Researcher: The target is a thioredoxin family protein from a Mucilaginibacter species, and the feature that stands out is a tryptophan next to the active-site cysteine. Large, flat and partly greasy, it gives a binder something substantial to cover. The binder is a nanobody. Here are both chains, numbered straight along each sequence rather than by an antibody scheme.
Target sequence: MNKKLQLNLLSLSWLIFFLNLPLIGKSQINTKPAAQINFVKSSWAQALKKAKEEHKYVFVDAYATWCAPCRQMKETTFKNKEVAAFFNKNFINLAIDAEKGEGIELAEKWGLESYPTVYILNSKGVIISTKEGLTDAADMIRFGKSALVN
Starting nanobody: QVQLQESGGGLVQAGDSLRLSCAASGRTIDDYHFGWFRQAPGKEREFVAGIAARRSITHYADFVKGRFTISRDNVKNTVYLQMNSLKPEDTAVYYCAAIDADKGDDPDTEFEYWGQGTQVTVSS

In silico complex, binder last:
């Protein structure tokens, strides 16, 4: 066996190794957190403070736990790759249960009349944009982009 | 416990309107969330419309597209579904359902009380 043949066998071994890695890695460990909007775990006041510090607007999902369209939007639109990437980059994202805690008073202040309703607010808590009802990914991206021209 | 009975179903033509009623007994409806659901033959039950306890905050399935309106009358202890511009695809048994708003702290809250349903048939 010549040294050339042994080196070619070693080279083939490396090629087989590289060819196998992508299949295992892609199918078994695809747990990207960026496949959903990351809602902060904070109060309204803390979200406004963070928005001011980061020079961002606040995106709010106003929902109820018993609201089927709210759950559908959580499982579809908010888990869309493009929506998640866009909103995680550009907004402080906050989910508000309009029937619990401070959400009750916020819902009254915002004049909430239907679920789900999404809001974009500036860092002073002034509403920039509102969208009512189940909203798909394309419409949600348009909603977010329109607020950023302000 | 609250007991629910639907009425107002029937056979109508496409484009017609129909109003369903959900009469509640045993308890006042003030502190209950209400929903309308429907089930067509061979399909799973699906949400149609909901109205919150105390404050009348509403929500609708996407297929409603402004054609249906849920409302409540606390004096008559009754929840309504006004259905306009009916389509053959709206043919189903319609169910009224309720959740006690004071018990709905679970993220996976499910409707506890159900009526027996009323048939709506929309011919083309």
């Amino acid at each position: 066996m010549n040294k050339k043949l042994q080196l070619n066998l070693l080279s083939l071994s490396w090629l087989i190794f590289f060819l196998n890695l992508p299949l295992i890695g892609k199918s078994q460990i695809n747990t990207k957190p960026a496949a959903q909007i990351n809602f902060v775990k904070s109060s309204w006041a803390q979200a406004l403070k963070k928005a001011k510090e980061e020079h961002k607007y606040v995106f709010v999902d106003a929902y109820a736990t018993w609201c089927a369209p709210c759950r559908q939007m959580k499982e579809t639109t908010f888990k869309n790759k493009e929506v998640a990437a866009f909103f995680n980059k550009n907004f402080i994202n906050l989910a508000i249960d309009a029937e619990k805690g401070e959400g009750i008073e916020l819902a009254e202040k915002w004049g909430l009349e239907s679920y789900p309703t999404v809001y974009i607010l500036n860092s002073k808590g002034v509403i920039i944009s509102t969208k009512e009802g189940l909203t798909d990914a394309a419409d949600m991206i348009r909603f977010g982009k329109s607020a950023l021209v302000n | 416990q609250v007991q629910l009975q639907e009425s107002g179903g029937g056979l109508v033509q496409a484009g017609d309107s129909l109003r369903l009623s959900c009469a509640a007994s045993g308890r006042t409806i003030d502190d209950y969330h209400f929903g309308w659901f429907r089930q067509a033959p061979g399909k799973e039950r699906e949400f149609v419309a909901g109205i919150a306890a105390r404050r009348s905050i509403t929500h609708y399935a996407d297929f409603v597209k402004g054609r249906f309106t849920i409302s409540r009358d606390n004096v008559k202890n009754t929840v309504y579904l006004q259905m306009n511009s009916l389509k053959p695809e709206d043919t189903a048994v319609y169910y009224c359902a309720a959740i006690d708003a004071d018990k709905g702290d679970d993220p996976d809250t499910e409707f506890e009380y159900w009526g027996q349903g009323t048939q709506v048939t929309v011919s083309s």
What surrounds that tryptophan?

Modeller: It is Trp66 of the target. In the starting model, the nanobody's His33, Ala52, His59 and Phe111 all rest against it, and His33 also hydrogen-bonds to it. Nearby, the CDR2 backbone pairs with the target's Glu113 and Tyr115. Structures and verdicts alike come from computer prediction, not from the bench, so whether any of these designs really binds is unknown.

Researcher: The first design makes two swaps, Ile57Tyr in CDR2 and Thr109Pro in CDR3. Ile57 lies against the target's Leu112, Glu113, Ser114 and Tyr115, while Thr109 has no steady contact. Would the pair make the binder better?

Modeller: Probably, yes; the predicted binding improves, and both swaps carry forward into the parent. Tyr57 now reaches Ala107 while keeping Leu112, Glu113 and Tyr115, and Pro109 settles against Thr65 and Trp66. The nanobody's Arg55 also gains a salt bridge with Glu108. A likely reason is that the larger aromatic ring and the proline cover more surface, though the two shares can't be separated.

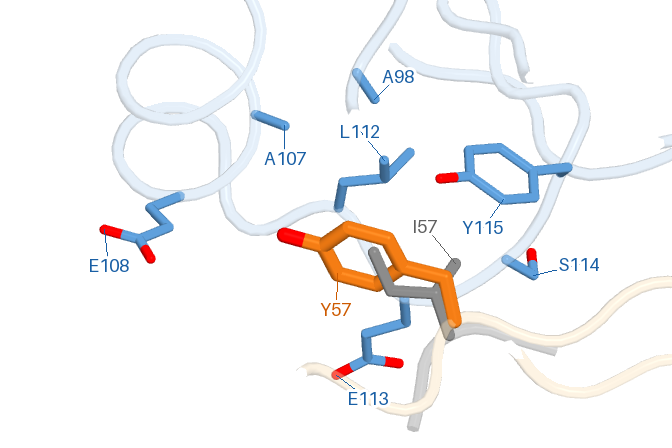
Ile57Tyr beside the target's Ala107, Leu112, Glu113 and Tyr115, with the old side chain in gray, the new one in orange and the target's residues in blue. Each close-up shows one of several predicted models, with close polar atoms joined by dashes; the text goes by what most predictions agree on, which may be fewer bonds.

Researcher: Next is Gly104Ala, in CDR3. Gly104 only brushes the target's Lys100. How should this variant be ranked against the parent in binding the target?

Modeller: Above it, by prediction, so Ala104 joins the parent. The new residue lightly touches Thr65 and Trp66 instead, and the framework residue Phe47 lets go of Pro69. These contacts are too faint to explain the gain fully. Perhaps the added methyl group gives the loop a little more greasy surface near Trp66.

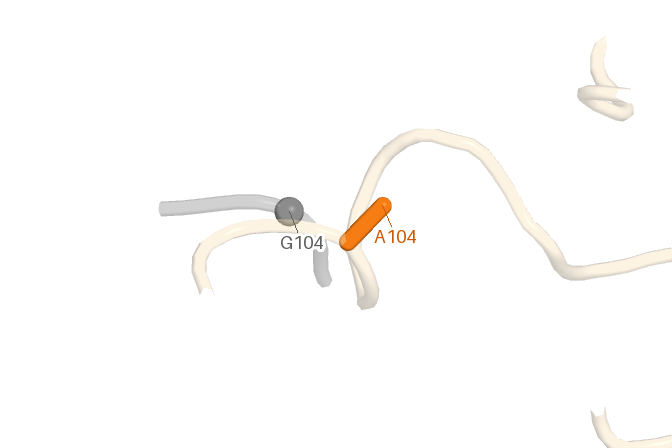
Gly104Ala in close-up, with no target residue near enough to be drawn.

Researcher: The third design combines Thr58His in CDR2 with Pro107Tyr and Asp108Arg in CDR3. Thr58 pairs through its backbone with Glu113 and Tyr115. Pro107 makes a backbone hydrogen bond to the target's Arg71 and rests against it, and Asp108 forms a salt bridge with that same arginine. I need a binder at least as good as the parent. Does this clear the bar?

Modeller: No, it is predicted to fall short, and the parent stays as it is. His58 keeps the backbone pairing, and its side chain adds a hydrogen bond to the backbone of Glu113 and contact with Ser114. Tyr107 keeps only its backbone bond to Arg71, which Arg108 merely grazes. Placing one positive charge near another is a plausible cost, but the three swaps come together, so none can be blamed alone.

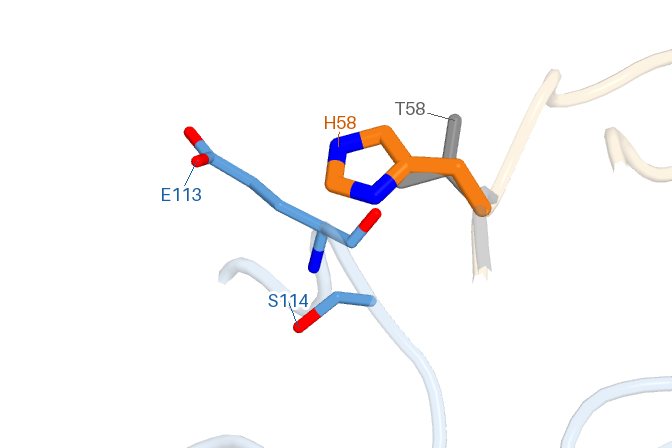
Thr58His beside the target's Glu113 and Ser114.

Researcher: Take Pro107 by itself, then, as Pro107Gln. The proline still has its backbone bond to Arg71 and its contact with that side chain. Does the swap help or hurt?

Modeller: Neither, according to the prediction; it comes out about level, and the parent keeps its proline. Gln107 retains the backbone hydrogen bond but no longer rests against Arg71. That bond doesn't depend on the side chain, which may be why the change is tolerated.

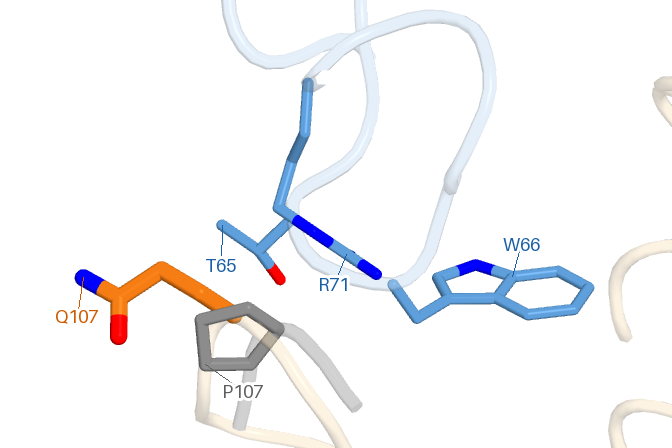
Pro107Gln near the target's Thr65, Trp66 and Arg71.

Researcher: Now His33Arg in CDR1 with Arg55Val in CDR2. His33 hydrogen-bonds to Trp66 and Glu99 and lies against Trp66; Arg55 covers Glu108 and forms a salt bridge with it. If I introduce both, does binding go down?

Modeller: Yes, the predicted drop is large, and the parent is unchanged. The model doesn't settle on a reliable arrangement for either new residue, so there are no contacts to interpret. Valine has no charge to offer Glu108, but how much of the loss belongs to each swap stays open.

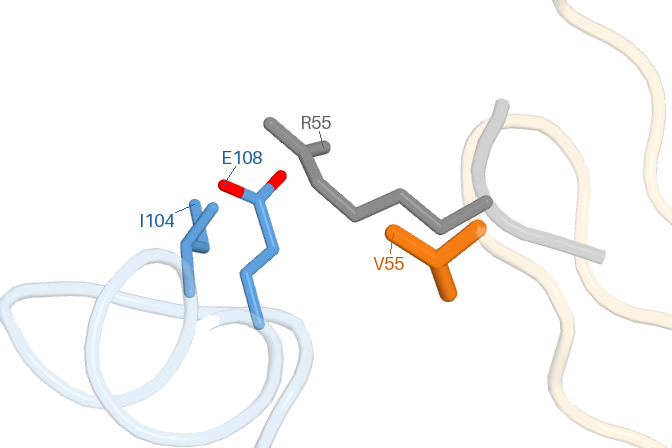
Arg55Val laid onto the earlier design's pose, near the target's Ile104 and Glu108.

Researcher: Another pair: Tyr57Met and Pro109Ile. Tyr57 covers Ala107, Leu112, Glu113 and Tyr115, and Pro109 sits against Trp66. Would these make the binder better?

Modeller: Probably not; it looks much worse in the prediction, so both parent residues stay. Met57 loses Ala107, and Ile109 has no steady contact. The salt bridges from Arg55 to Glu108 and from Asp108 to Arg71 vanish too, while Phe47 and Ala52 pick up contacts with Ala68, Pro69 and Trp66. Losing the aromatic ring at 57 may contribute, but the pair can't be untangled.

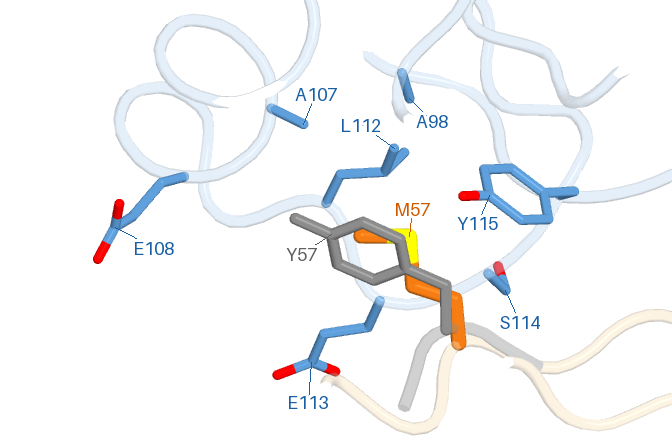
Tyr57Met beside the target's Ala107, Leu112, Glu113 and Tyr115.

Researcher: This design has Ser56Ile in CDR2, plus Pro107Asn and Phe111Ile in CDR3. Ser56 just skims Glu113, Pro107 holds Arg71 as before, and Phe111 lies against Trp66. Where does it rank against the parent?

Modeller: Well below it, by prediction, and nothing carries over. Ile56 still only skims Glu113. Asn107 loses Arg71 altogether and grazes Thr65, and Ile111 has no steady contact. Tyr57 also loses Ala107, though Phe47 gains Pro69 and Ala52 gains Trp66. Giving up an aromatic ring beside Trp66 is a reasonable suspect, but only one of three.

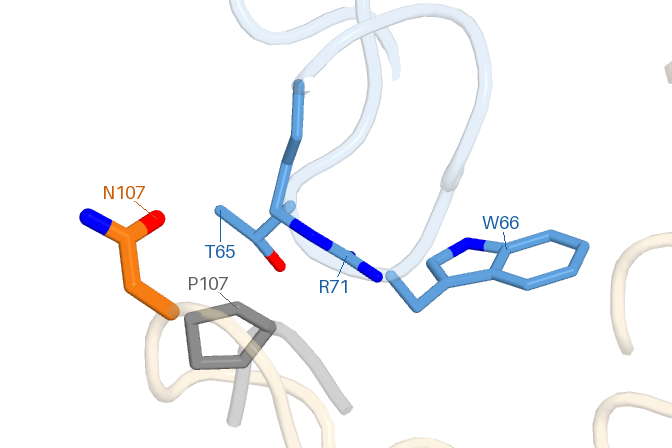
Pro107Asn near the target's Thr65, Trp66 and Arg71.

Researcher: Three more together: Phe34Met in CDR1, with Arg55Gly and Tyr57Ile in CDR2. Phe34 makes slight contact with Trp66, Arg55 has its salt bridge with Glu108, and Tyr57 covers Ala107, Leu112, Glu113 and Tyr115. Does this match the parent or better it?

Modeller: No, it is predicted to fall far short, and the parent stands. Met34 and Gly55 have no steady contact. Ile57 returns to the starting residue's set of Leu112, Glu113, Ser114 and Tyr115, without Ala107, and Phe47 gains Pro69. The smaller, non-aromatic side chain at 57 fits the decline, but the design can't show which swap matters most.

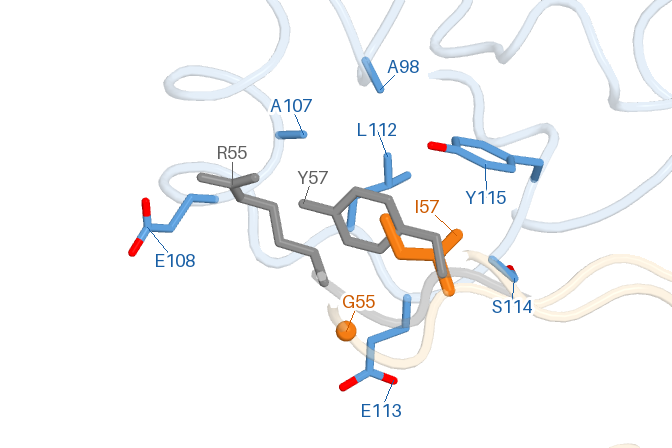
Tyr57Ile and Arg55Gly near the target's Ala107, Glu108, Leu112, Glu113 and Tyr115.

Researcher: Phe111Leu on its own keeps the position greasy but drops the ring. Phe111 rests against Trp66. Does the swap help or hurt?

Modeller: It hurts, in the prediction, so Phe111 stays. Leu111 has no steady contact with the target. With nothing else changed, the loss belongs to this swap. Leucine is smaller and not aromatic, which probably leaves Trp66 less well covered.

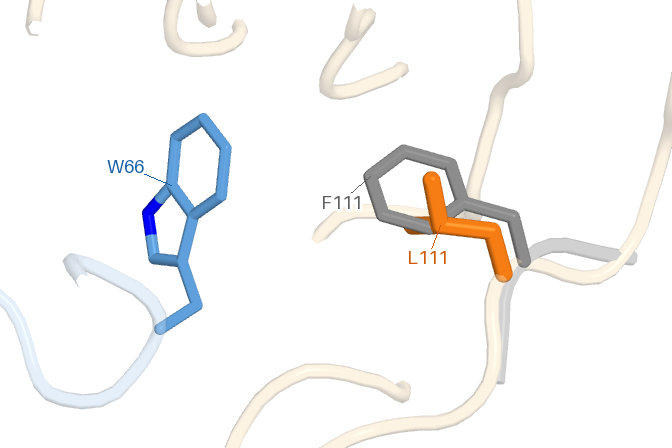
Phe111Leu beside the target's Trp66.

Researcher: And Arg55Gly on its own? It removes the side chain that covers Glu108 and bridges to it. If I introduce it, does binding go down?

Modeller: No, the prediction holds about steady, and the parent keeps Arg55 all the same. Gly55 touches nothing steadily, while the neighbouring Arg54 now reaches Ile104. That contact may offset some of the loss. Either way, the salt bridge looks dispensable here, which shifts suspicion in the previous triple towards its other two swaps.

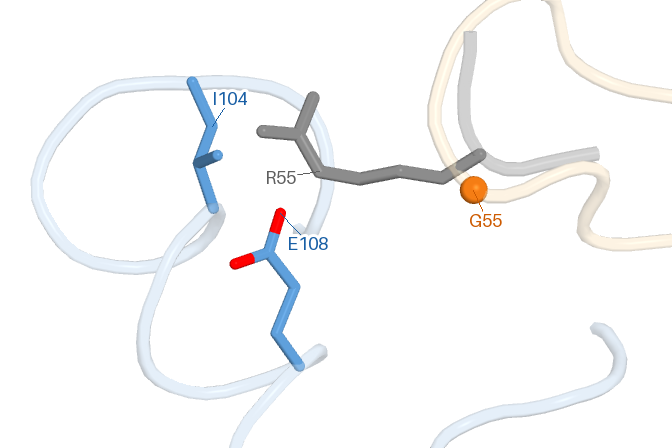
Arg55Gly near the target's Ile104 and Glu108.

Researcher: Back to CDR2 with Ser56Leu and Thr58Ile. Ser56 only skims Glu113, and Thr58 pairs backbone to backbone with Glu113 and Tyr115. Would two greasier side chains make the binder better?

Modeller: Probably not; it looks far worse by prediction, and both swaps are dropped. Yet the contacts look healthy: Ile58 keeps the backbone pairing and adds Ser114, Leu56 skims Glu113 as before, and Phe47 and Ala52 gain contacts with Ala68, Pro69 and Trp66. So the contacts don't explain the result. Bulky greasy groups may simply suit this polar edge poorly.

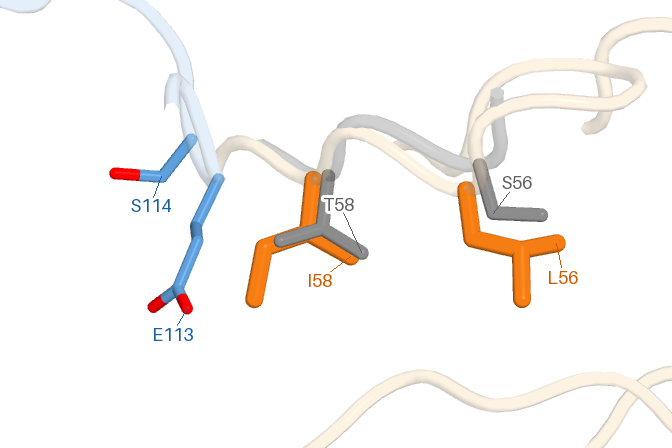
Thr58Ile and Ser56Leu beside the target's Glu113 and Ser114.

Researcher: Now Ile29Leu in CDR1 with Asp105Asn and Asp106Ser in CDR3. Ile29 has no steady contact, Asp105 forms a salt bridge with Lys100, and Asp106 brushes Thr65 and Trp66. How does this rank against the parent?

Modeller: Above it, by prediction, and all three swaps carry forward. Leu29 still touches nothing steadily, Asn105 only grazes Thr65 and Lys100, and Ser106 brushes the same residues as before. The gain comes despite a lost salt bridge, so these contacts don't account for it. Removing two negative charges from an already acidic loop may help, but the three contributions are not separated.

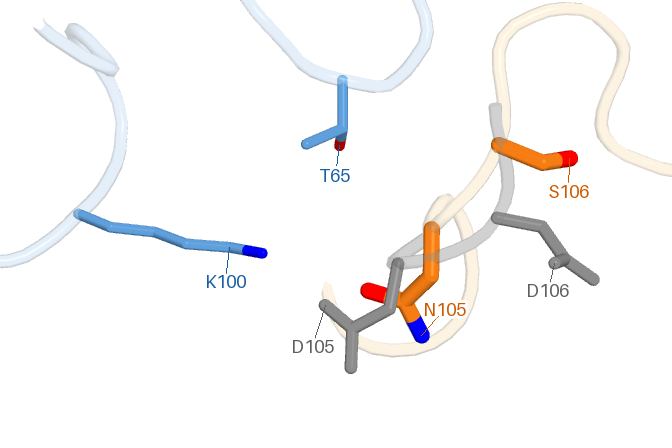
Asp106Ser and Asp105Asn near the target's Thr65 and Lys100.

Researcher: With that parent, try His33Tyr. His33 hydrogen-bonds to Trp66 and lies against it. I need something at least as good. Does a different aromatic residue clear the bar?

Modeller: No, it falls far short in the prediction, and His33 stays. The model gives Tyr33 no dependable position, so its contacts can't be read. This is a single swap, so the large loss is its own. Tyrosine is bulkier than histidine, which may be the trouble; being aromatic is evidently not enough.

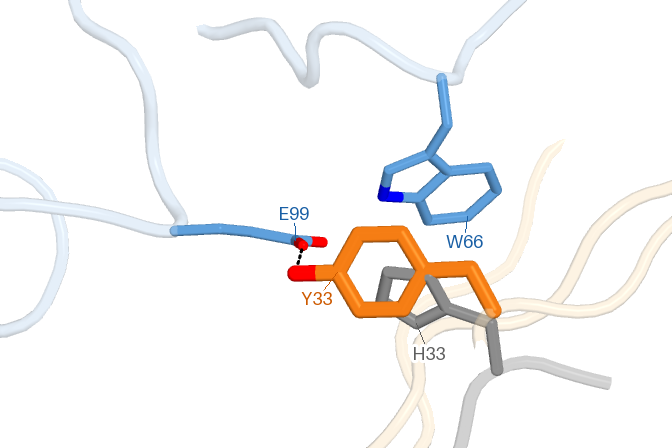
His33Tyr near the target's Trp66 and Glu99.

Researcher: His33Asn, then, paired with Ala104Trp. His33 has the same two contacts with Trp66. Ala104 now makes a backbone hydrogen bond to Thr65 and rests against Trp66. Does the pair help or hurt?

Modeller: It hurts badly, by prediction, and neither swap is kept. Asn33 still lies against Trp66 but loses the hydrogen bond. Trp104 presses on Thr65 and Lys100, without the backbone bond to Thr65. Phe47 gains Ala68, and Pro107 loses Arg71. A side chain as large as tryptophan may crowd the loop, though Asn33 could be equally responsible.

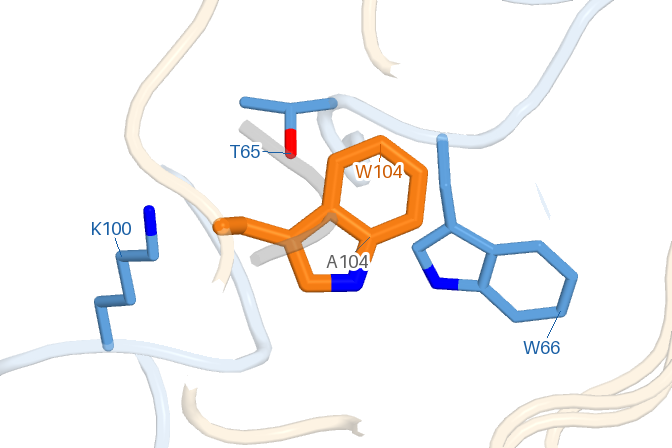
Ala104Trp near the target's Thr65, Trp66 and Lys100, with the old binder laid onto the new pose.

Researcher: What about Phe34Tyr with Ser106Asp, which puts one acid back? Phe34 makes slight contact with Trp66, and Ser106 brushes Thr65 and Trp66. Does binding go down?

Modeller: Yes, it is predicted to drop, and the parent keeps Phe34 and Ser106. Both new residues make the same light contacts as the old ones, so the contacts don't show why. The returning negative charge is a possible cause, but Tyr34 could matter as much.

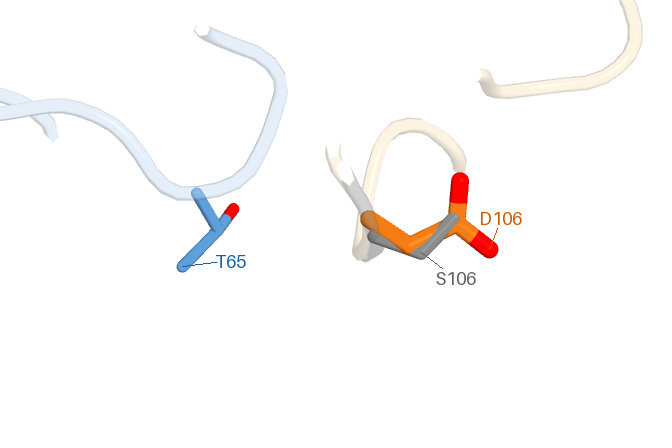
Ser106Asp near the target's Thr65.

Researcher: One more pair: His33Arg again, now with Thr58Val. His33 holds Trp66 as before, and Thr58 keeps its backbone pairing with Glu113 and Tyr115. Would this make the binder better?

Modeller: Probably not; the prediction is far worse, and the parent stands. Arg33 does rest against Trp66 and forms a salt bridge with Glu99. Val58 keeps the backbone pairing and adds Ser114, while Pro107 trades its contact with Arg71 for a backbone hydrogen bond. The new salt bridge evidently doesn't make up for losing histidine, valine's greasier side chain, or both.

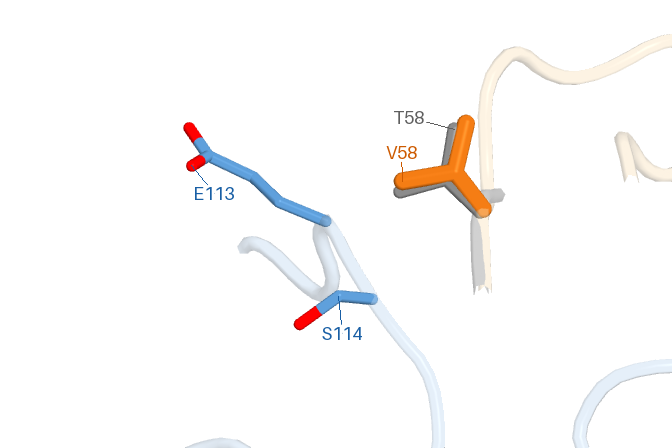
Thr58Val beside the target's Glu113 and Ser114.

Researcher: So which design ends up best?

Modeller: The parent that gains Ile29Leu, Asp105Asn and Asp106Ser, on top of Ile57Tyr, Thr109Pro and Gly104Ala. It is predicted to bind far better than the starting nanobody.
Best design: QVQLQESGGGLVQAGDSLRLSCAASGRTLDDYHFGWFRQAPGKEREFVAGIAARRSYTHYADFVKGRFTISRDNVKNTVYLQMNSLKPEDTAVYYCAAIDADKANSPDPEFEYWGQGTQVTVSS

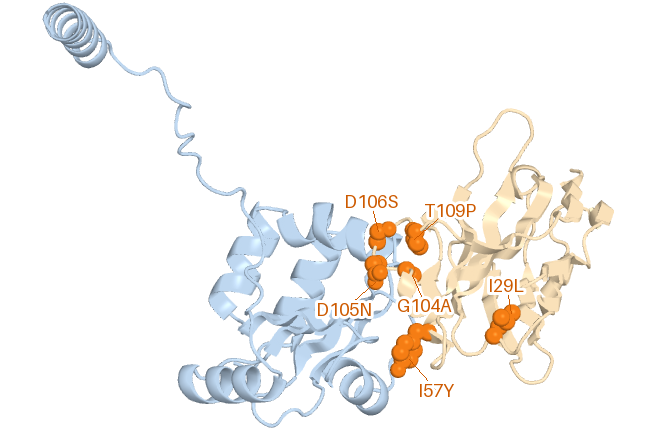
The whole final complex, with the target in pale blue, the binder in pale orange and the side chains that differ from the start as orange spheres.

Researcher: What does this target want from a binder?

Modeller: Above all, the predictions favor good cover over Trp66. Position 33 wants histidine: tyrosine alone is costly, and the designs with arginine or asparagine there also fall far behind. Position 111 wants phenylalanine, since leucine alone does worse and isoleucine appears only in a failing trio.

At 57, tyrosine is favored for its broad reach across Ala107, Leu112, Glu113 and Tyr115, and at 109, proline against Trp66. Both lessons rest on combined swaps. At 104, alanine beats glycine, while tryptophan looks too large, though it is tested only alongside His33Asn.

Position 58 does best with threonine. Its backbone pairing survives every swap tried, yet each design carrying one ranks lower, always with other changes present. Greasy residues at 56 and 58 are best avoided, as is extra acid at 105 and 106, with the same caution.

Positions 55 and 107 are more forgiving: Arg55Gly and Pro107Gln each leave the prediction about level. His59, against Trp66 and its neighbours, and Asp62, against Leu134, are never varied, so their importance remains untested.